# Substitutions in a minibinder against the thioesterase THEM4

The target, acyl-coenzyme A thioesterase THEM4 from candidate-phylum bacteria: MRRSTDNYCFACGGENPIGLRLKIEERDGGSYFQTTLPREYQGWSDLIHGGIVCTLLDEVMVWAASLKGIDTVTAEITVRFKNPTPVGSSLVGKGRITGMRGKVIFTEGELFADDQIVALGRAKLVRI

The starting minibinder, 64 residues long: DEYNPSEVLLEIIKELEKKYPDDDTVVFFKYDEDDKTITFNVFVYDEDGNLIEAYTVTRPKKKQ

Modelled complex:
Amino acid sequence: MRRSTDNYCFACGGENPIGLRLKIEERDGGSYFQTTLPREYQGWSDLIHGGIVCTLLDEVMVWAASLKGIDTVTAEITVRFKNPTPVGSSLVGKGRITGMRGKVIFTEGELFADDQIVALGRAKLVRI
Amino acid sequence: DEYNPSEVLLEIIKELEKKYPDDDTVVFFKYDEDDKTITFNVFVYDEDGNLIEAYTVTRPKKKQ
Repeated sequence: MRRSTDNYCFACGGENPIGLRLKIEERDGGSYFQTTLPREYQGWSDLIHGGIVCTLLDEVMVWAASLKGIDTVTAEITVRFKNPTPVGSSLVGKGRITGMRGKVIFTEGELFADDQIVALGRAKLVRI
Repeated sequence: DEYNPSEVLLEIIKELEKKYPDDDTVVFFKYDEDDKTITFNVFVYDEDGNLIEAYTVTRPKKKQ
């Protein structure tokens, strides 16, 4: 079975009509996606909304655990914005597990636009 | 045998869950790899912040 959640997840669900439809795969021991987002997801003119950037990082960090068969819910996410994320840019997301405490999995994520880092994420994911 | 990084990390997590099943320890992983090997450095701390265990897992890397 593929590692996608159900059909309607906003981030990775293939049947969500307003979703991001991310295709997340395993690469280099972590999670990876590549996508391009249209202006429907913009915040400021021609820039992807900061909340969408956070969604991209949350999803790729959750999938760092999901690809290893570890189902989680996000308890905490921290995002540091480094650069603007232009509409239509080639977006690459990367996630990895960095640690654990009990049922909490620690992860980190990176988002690139046209090969430039635009945001860094850290999350605490609770196993379910 | 040969491994990919996800297989190695999952093995480490499963062993840590057996050895430290409660939430009184904090574990950090540091991943590294070269052309032929995968390396995870594992650091286990108690609730007072003392390092109680540290070890390295190295495995042959699967060819691409």

The site centres on a target strand running from Ile97 to Arg101. The binder lays its first strand alongside it, with backbone hydrogen bonds from Val27 to target Met100 and from Phe29 to target Thr98. The binder's first helix covers target Lys68, Ile97 and Met100, and makes polar contacts with target Glu26 at one end and Arg127 at the other. Target Phe106 meets side chains of the binder's strand.

All structures here, and the direction of every change in binding, are computed predictions that no measurement has confirmed.

## Trial 1: V26I/F29S

Both substitutions lie in the binder's first strand, where Val26 rests against target Arg101 and Phe106, and Phe29 covers target Ile97, Gly99 and Met100. If the binder undergoes V26I/F29S, its complex with the target is predicted to form less readily, so the starting design remains the running best.

The variant cannot be placed reliably on the target. Trading a large hydrophobic ring for a small hydroxyl is the likelier cost, but the two substitutions are not separated.

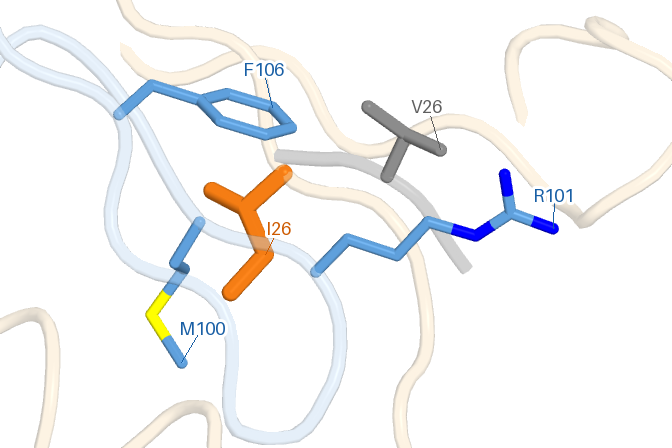
V26I, overlaid on the earlier design's pose near target Met100, Arg101 and Phe106, with the old side chain gray, the new one orange and target residues blue. In every panel, a dashed line is a polar contact in that particular model; the discussion ignores those that don't recur across predictions.

## Trial 2: S6Y

Ser6, early in the binder's helix, hydrogen-bonds to target Glu26 and touches target Lys68. The modeled complex suggests that S6Y, versus the running best, loosens binding to the target.

No dependable arrangement emerges, and serine stays. Tyrosine also has a hydroxyl, but carries it much farther from the backbone, probably too far to serve the same partner.

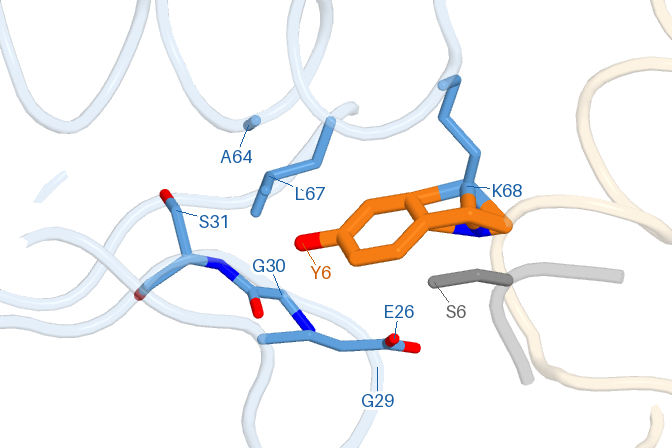
S6Y among target residues including Glu26, Gly29, Leu67 and Lys68.

## Trial 3: L9A/E17Y

Along the binder's helix, Leu9 lies against target Lys68 and Ile97, while Glu17 forms a salt bridge with target Arg127. Introducing L9A/E17Y into the binder decreases its predicted affinity for the target, and neither substitution is kept.

The new contacts are too uncertain to describe. Alanine removes most of a packing side chain and tyrosine removes a charge, so either or both could be responsible.

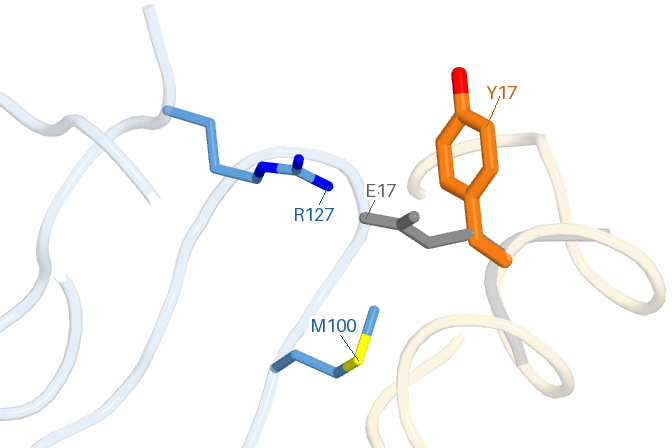
E17Y, overlaid on the earlier design's pose, with target Met100 and Arg127.

## Trial 4: P5V/V26T

Binder Pro5 sits at the start of the helix against target Gly29, and Val26 contacts target Arg101 and Phe106. With P5V/V26T, the complex is expected to form more readily, and this variant becomes the running best.

Val5 keeps the contact with target Gly29. Thr26 stays on target Phe106 but no longer leans on target Arg101, and binder Tyr31 gains a hydrogen bond to the backbone of target Asp28. The binder may settle better against that loop, though neither substitution can be credited alone.

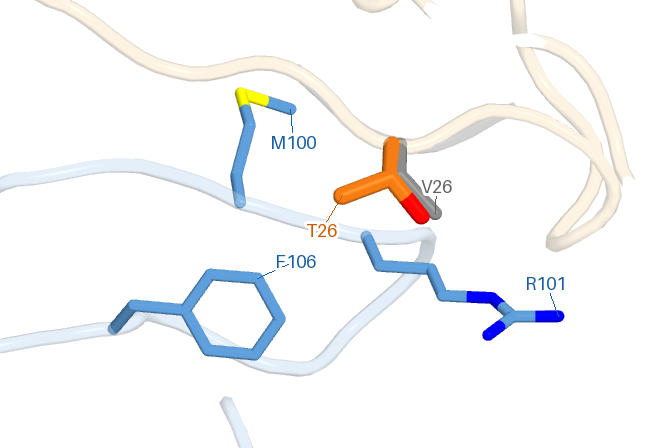
V26T beside target Met100, Arg101 and Phe106.

## Trial 5: T26F

The binder's new Thr26, which touches target Phe106, now becomes phenylalanine. Modeling suggests that T26F loosens binding relative to the running best, so threonine is retained.

Two aromatic rings can pack well together, but here no convincing binding geometry appears. The position may suit a compact, beta-branched residue, a type that also favors strand conformations.

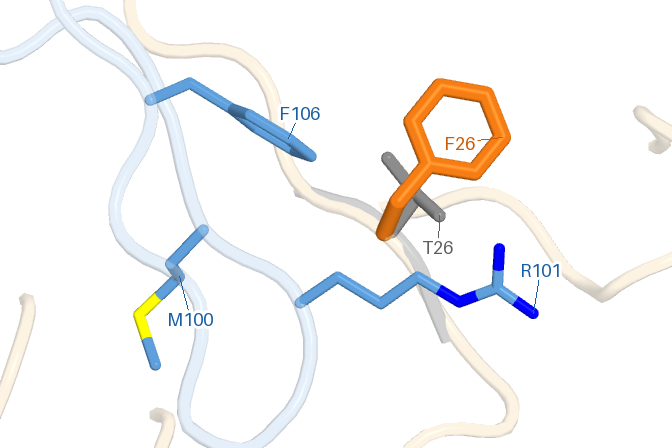
T26F with target Met100, Arg101 and Phe106.

## Trial 6: S6F

In the running best, binder Ser6 hydrogen-bonds to both Glu26 and Lys68 of the target. Introducing S6F greatly decreases the computed affinity, and the substitution is dropped.

Where this variant would sit is unclear. Phenylalanine can make neither hydrogen bond, and together with S6Y the result suggests that this polar corner has little room for a ring.

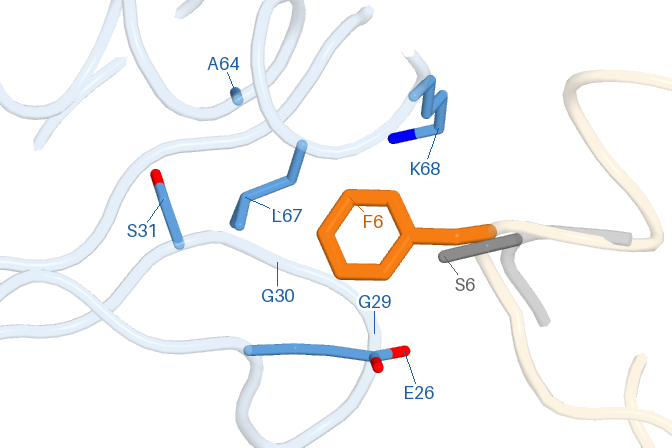
S6F among target residues including Glu26, Ala64, Leu67 and Lys68.

## Trial 7: T25I/F28I

Thr25, in a binder loop, only grazes target Met100, Arg101 and Gly102, while Phe28 in the strand meets target Phe106. If the binder undergoes T25I/F28I, the complex is predicted to form about as readily, and the running best is unchanged.

Ile25 is just as peripheral, and Ile28 leaves target Phe106 to brush target Thr98 and Gly99. Binder Leu16 picks up target Met100, and binder Tyr31 picks up target Gly29. Binder Asp23 trades its backbone hydrogen bond to target Arg101 for contact with target Gly102. These gains and losses may cancel.

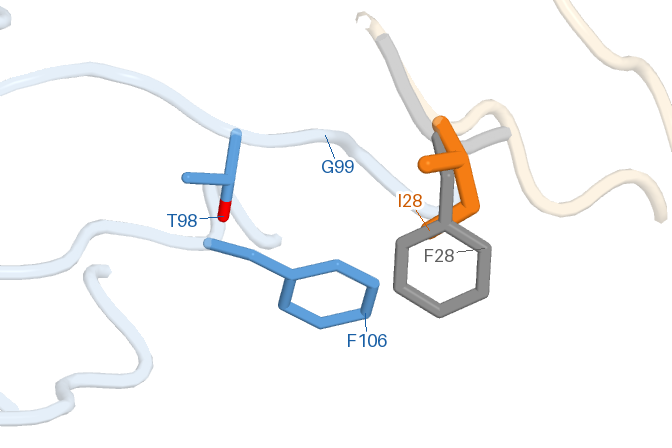
F28I near target Thr98, Gly99 and Phe106.

## Trial 8: L9Q

Binder Leu9, lying against target Lys68 and Ile97, is exchanged for a polar side chain of similar size. The modeled complex suggests that L9Q tightens binding by a large margin, making this the running best.

Gln9 preserves both packing contacts and adds hydrogen bonds to target Lys68 and the backbone of target Ile97. Nearby, binder Tyr31 moves its hydrogen bond from the backbone of target Asp28 to the side chain and packs there, while binder Lys61 forms a salt bridge with the same aspartate. Glutamine probably suits the site because its methylenes do much of leucine's work while its amide satisfies polar groups that leucine cannot.

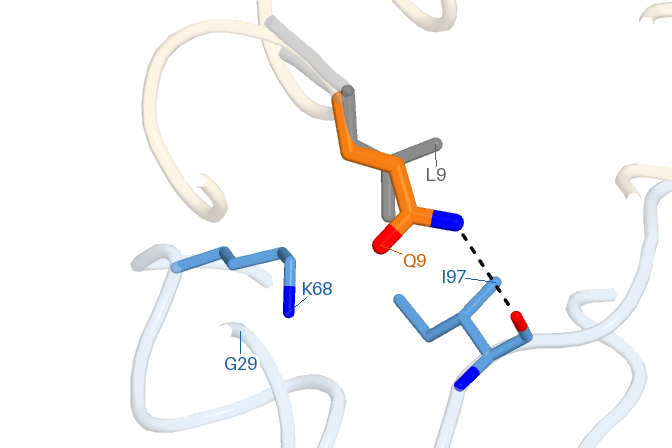
L9Q with target Gly29, Lys68 and Ile97.

## Trial 9: L10W

Next along the binder's helix, Leu10 rests on Ile70 in a target loop. Introducing L10W sharply decreases predicted affinity, so leucine stays.

The prediction settles on no trustworthy placement. The indole may be too bulky here, pushing the helix away from its other partners.

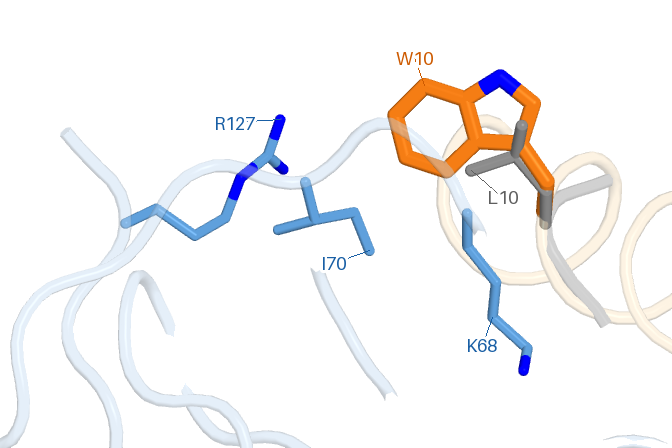
L10W near target Lys68, Ile70 and Arg127.

## Trial 10: F29Y

Binder Phe29 lies across the target strand from Ile97 to Met100, and tyrosine adds just a hydroxyl to its ring. With F29Y, the complex is expected to form far less readily, and the running best stands.

Tyr29 keeps the backbone pairing with target Thr98 but loses target Met100, which binder Glu17 now touches. Binder Gln9 also stops packing against target Ile97, and binder Leu10 against target Ile70. The hydroxyl seems to fit poorly in this nonpolar space and to disturb the seating of the helix.

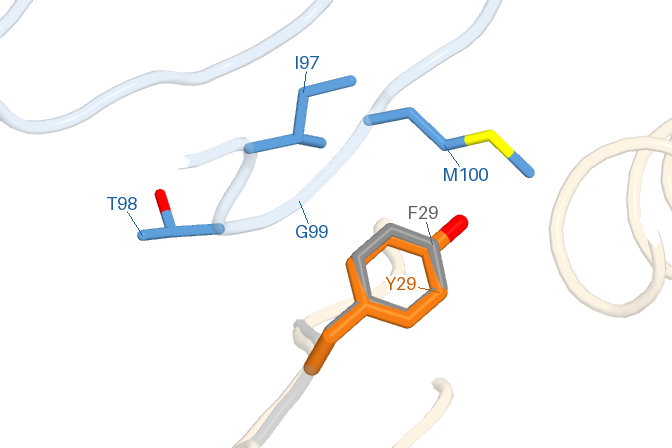
F29Y over target Ile97, Thr98, Gly99 and Met100.

## Trial 11: F29Y/Y31F

The same substitution at binder Phe29 is now paired with removal of the Tyr31 hydroxyl, which bonds to target Asp28. Modeling suggests that F29Y/Y31F loosens binding greatly versus the running best, and the pair is discarded.

No reliable contacts can be read. F29Y is damaging enough alone, so we learn only that Y31F does not rescue it.

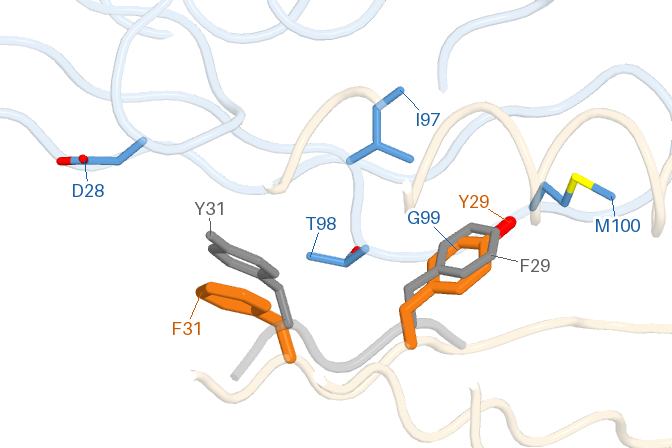
F29Y/Y31F with target Asp28 and the strand from Ile97 to Met100.

## Trial 12: F28Q

In the running best, binder Phe28 makes only glancing contact with target Thr98, Gly99 and Phe106. Introducing F28Q greatly decreases the computed affinity, so phenylalanine remains.

Gln28 still skims target Thr98 and Gly99. The larger change is at target Asp28, which loses its salt bridge to binder Lys61 and holds binder Tyr31 only through a backbone hydrogen bond. A shift of the strand is possible, but the contacts at position 28 do not explain so large a loss.

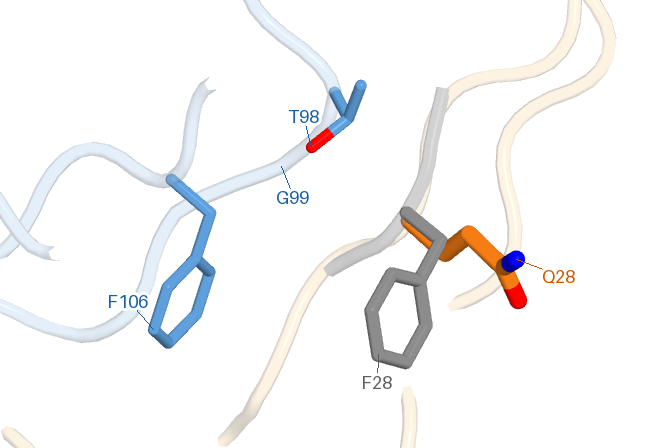
F28Q beside target Thr98, Gly99 and Phe106.

## Trial 13: E17W

Glu17, toward the end of the binder's helix, pairs its charge with target Arg127. If the binder undergoes E17W, the complex is predicted to form more readily, and the variant becomes the running best.

Trp17 lies against target Ile70, Met100 and Arg127 and hydrogen-bonds to the backbone of target Gly102. Binder Ile13 also gains contact with target Ile97. The broad indole and its NH donor apparently outweigh the lost salt bridge. Tyrosine was tried here only alongside L9A, so that trial says little about aromatic residues at this position.

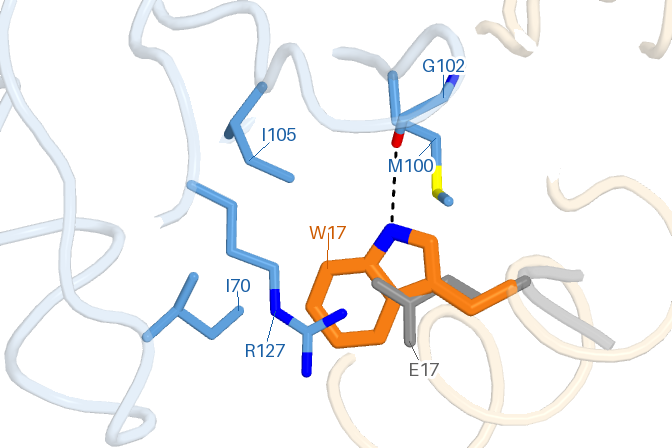
E17W with target Ile70, Met100, Gly102, Ile105 and Arg127.

## Trial 14: T26V/F28E

Binder Thr26 and Phe28 both touch target Phe106 at this stage. The modeled complex suggests that T26V/F28E leaves binding essentially unchanged, and the pair is not carried forward.

Val26 leans on target Arg101 instead, while Glu28 hardly reaches target Thr98 and Gly99. Packing against target Phe106 therefore looks dispensable. The contacts do not explain why glutamate is tolerated when glutamine is not, though the background and accompanying substitution differ.

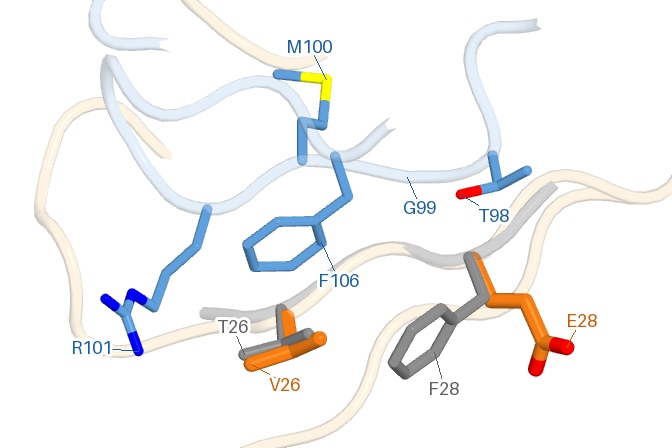
T26V/F28E with target Thr98 through Arg101 and Phe106.

## Trial 15: I13T

Ile13, in the middle of the binder's helix, covers target Ile97 and Met100. Introducing I13T causes a large drop in predicted affinity, and isoleucine is kept.

The variant has no well-defined position on the target. Threonine retains the branching but is smaller and polar, so it probably covers this hydrophobic patch poorly.

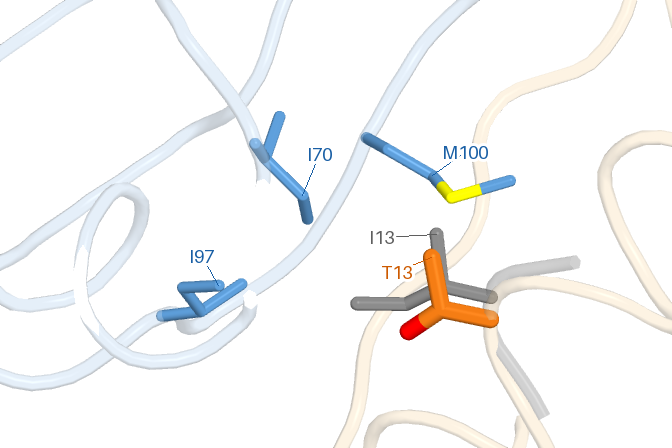
I13T near target Ile70, Ile97 and Met100.

## Trial 16: F29W

Binder Phe29, spanning target Ile97 to Met100, is replaced by a larger ring system. With F29W, the complex is expected to form far less readily, and the running best holds.

Trp29 keeps the old contacts and even adds a hydrogen bond to the backbone of target Ile97. The binder's helix, however, loses packing from Val5 to target Asp28, Ser6 to target Lys68 and Gln9 to target Ile97. As with tyrosine, extra bulk here seems to come at the helix's expense.

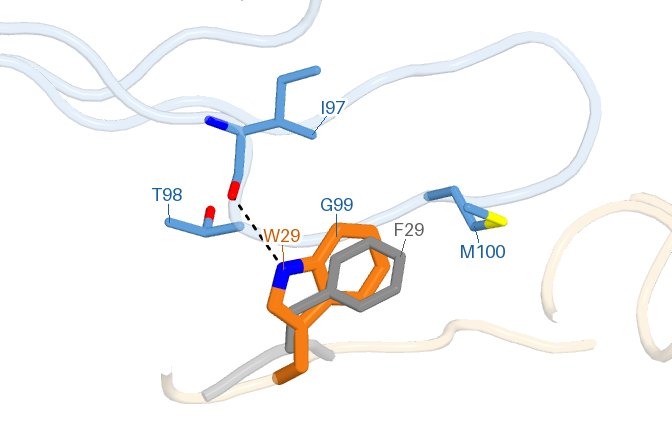
F29W over target Ile97, Thr98, Gly99 and Met100.

## The final design and what the target wants

The best design overall carries P5V/L9Q/E17W/V26T: DEYNVSEVQLEIIKELWKKYPDDDTTVFFKYDEDDKTITFNVFVYDEDGNLIEAYTVTRPKKKQ

Its interface is modeled with confidence, and it is predicted to bind far better than the starting design.

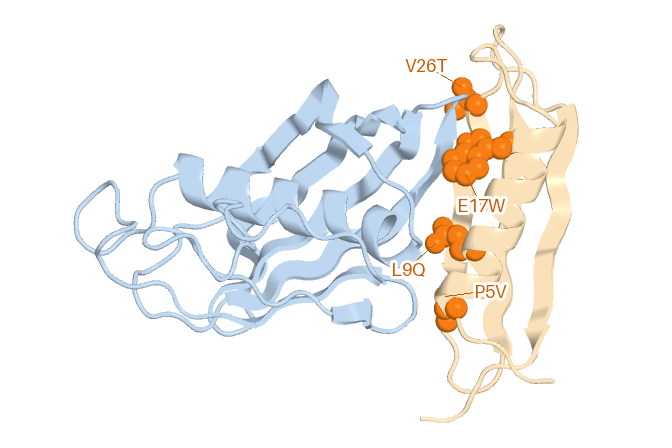
The whole final complex, with the target pale blue, the binder pale orange and the side chains that differ from the start as orange spheres.

The predictions favor a binder that pairs a strand with target Thr98 and Met100 and covers target Ile70, Ile97 and Met100 with closely fitted hydrophobic side chains, here Leu10, Ile13 and Phe29. Around that core they favor residues that both pack and hydrogen-bond to the target backbone, namely glutamine at binder position 9 and tryptophan at 17. Position 6 is best left small and polar, and stronger predicted binding tends to accompany engagement of target Asp28 by binder Tyr31 and Lys61. Binder Val5 and Thr26 are supported only as a pair, and position 28 follows no simple rule.

The predictions argue against aromatic rings at binder positions 6 and 26, tryptophan at 10, threonine at 13, glutamine at 28, and any enlargement of the ring at 29. An added contact appears to help only when the helix and strand can both stay seated.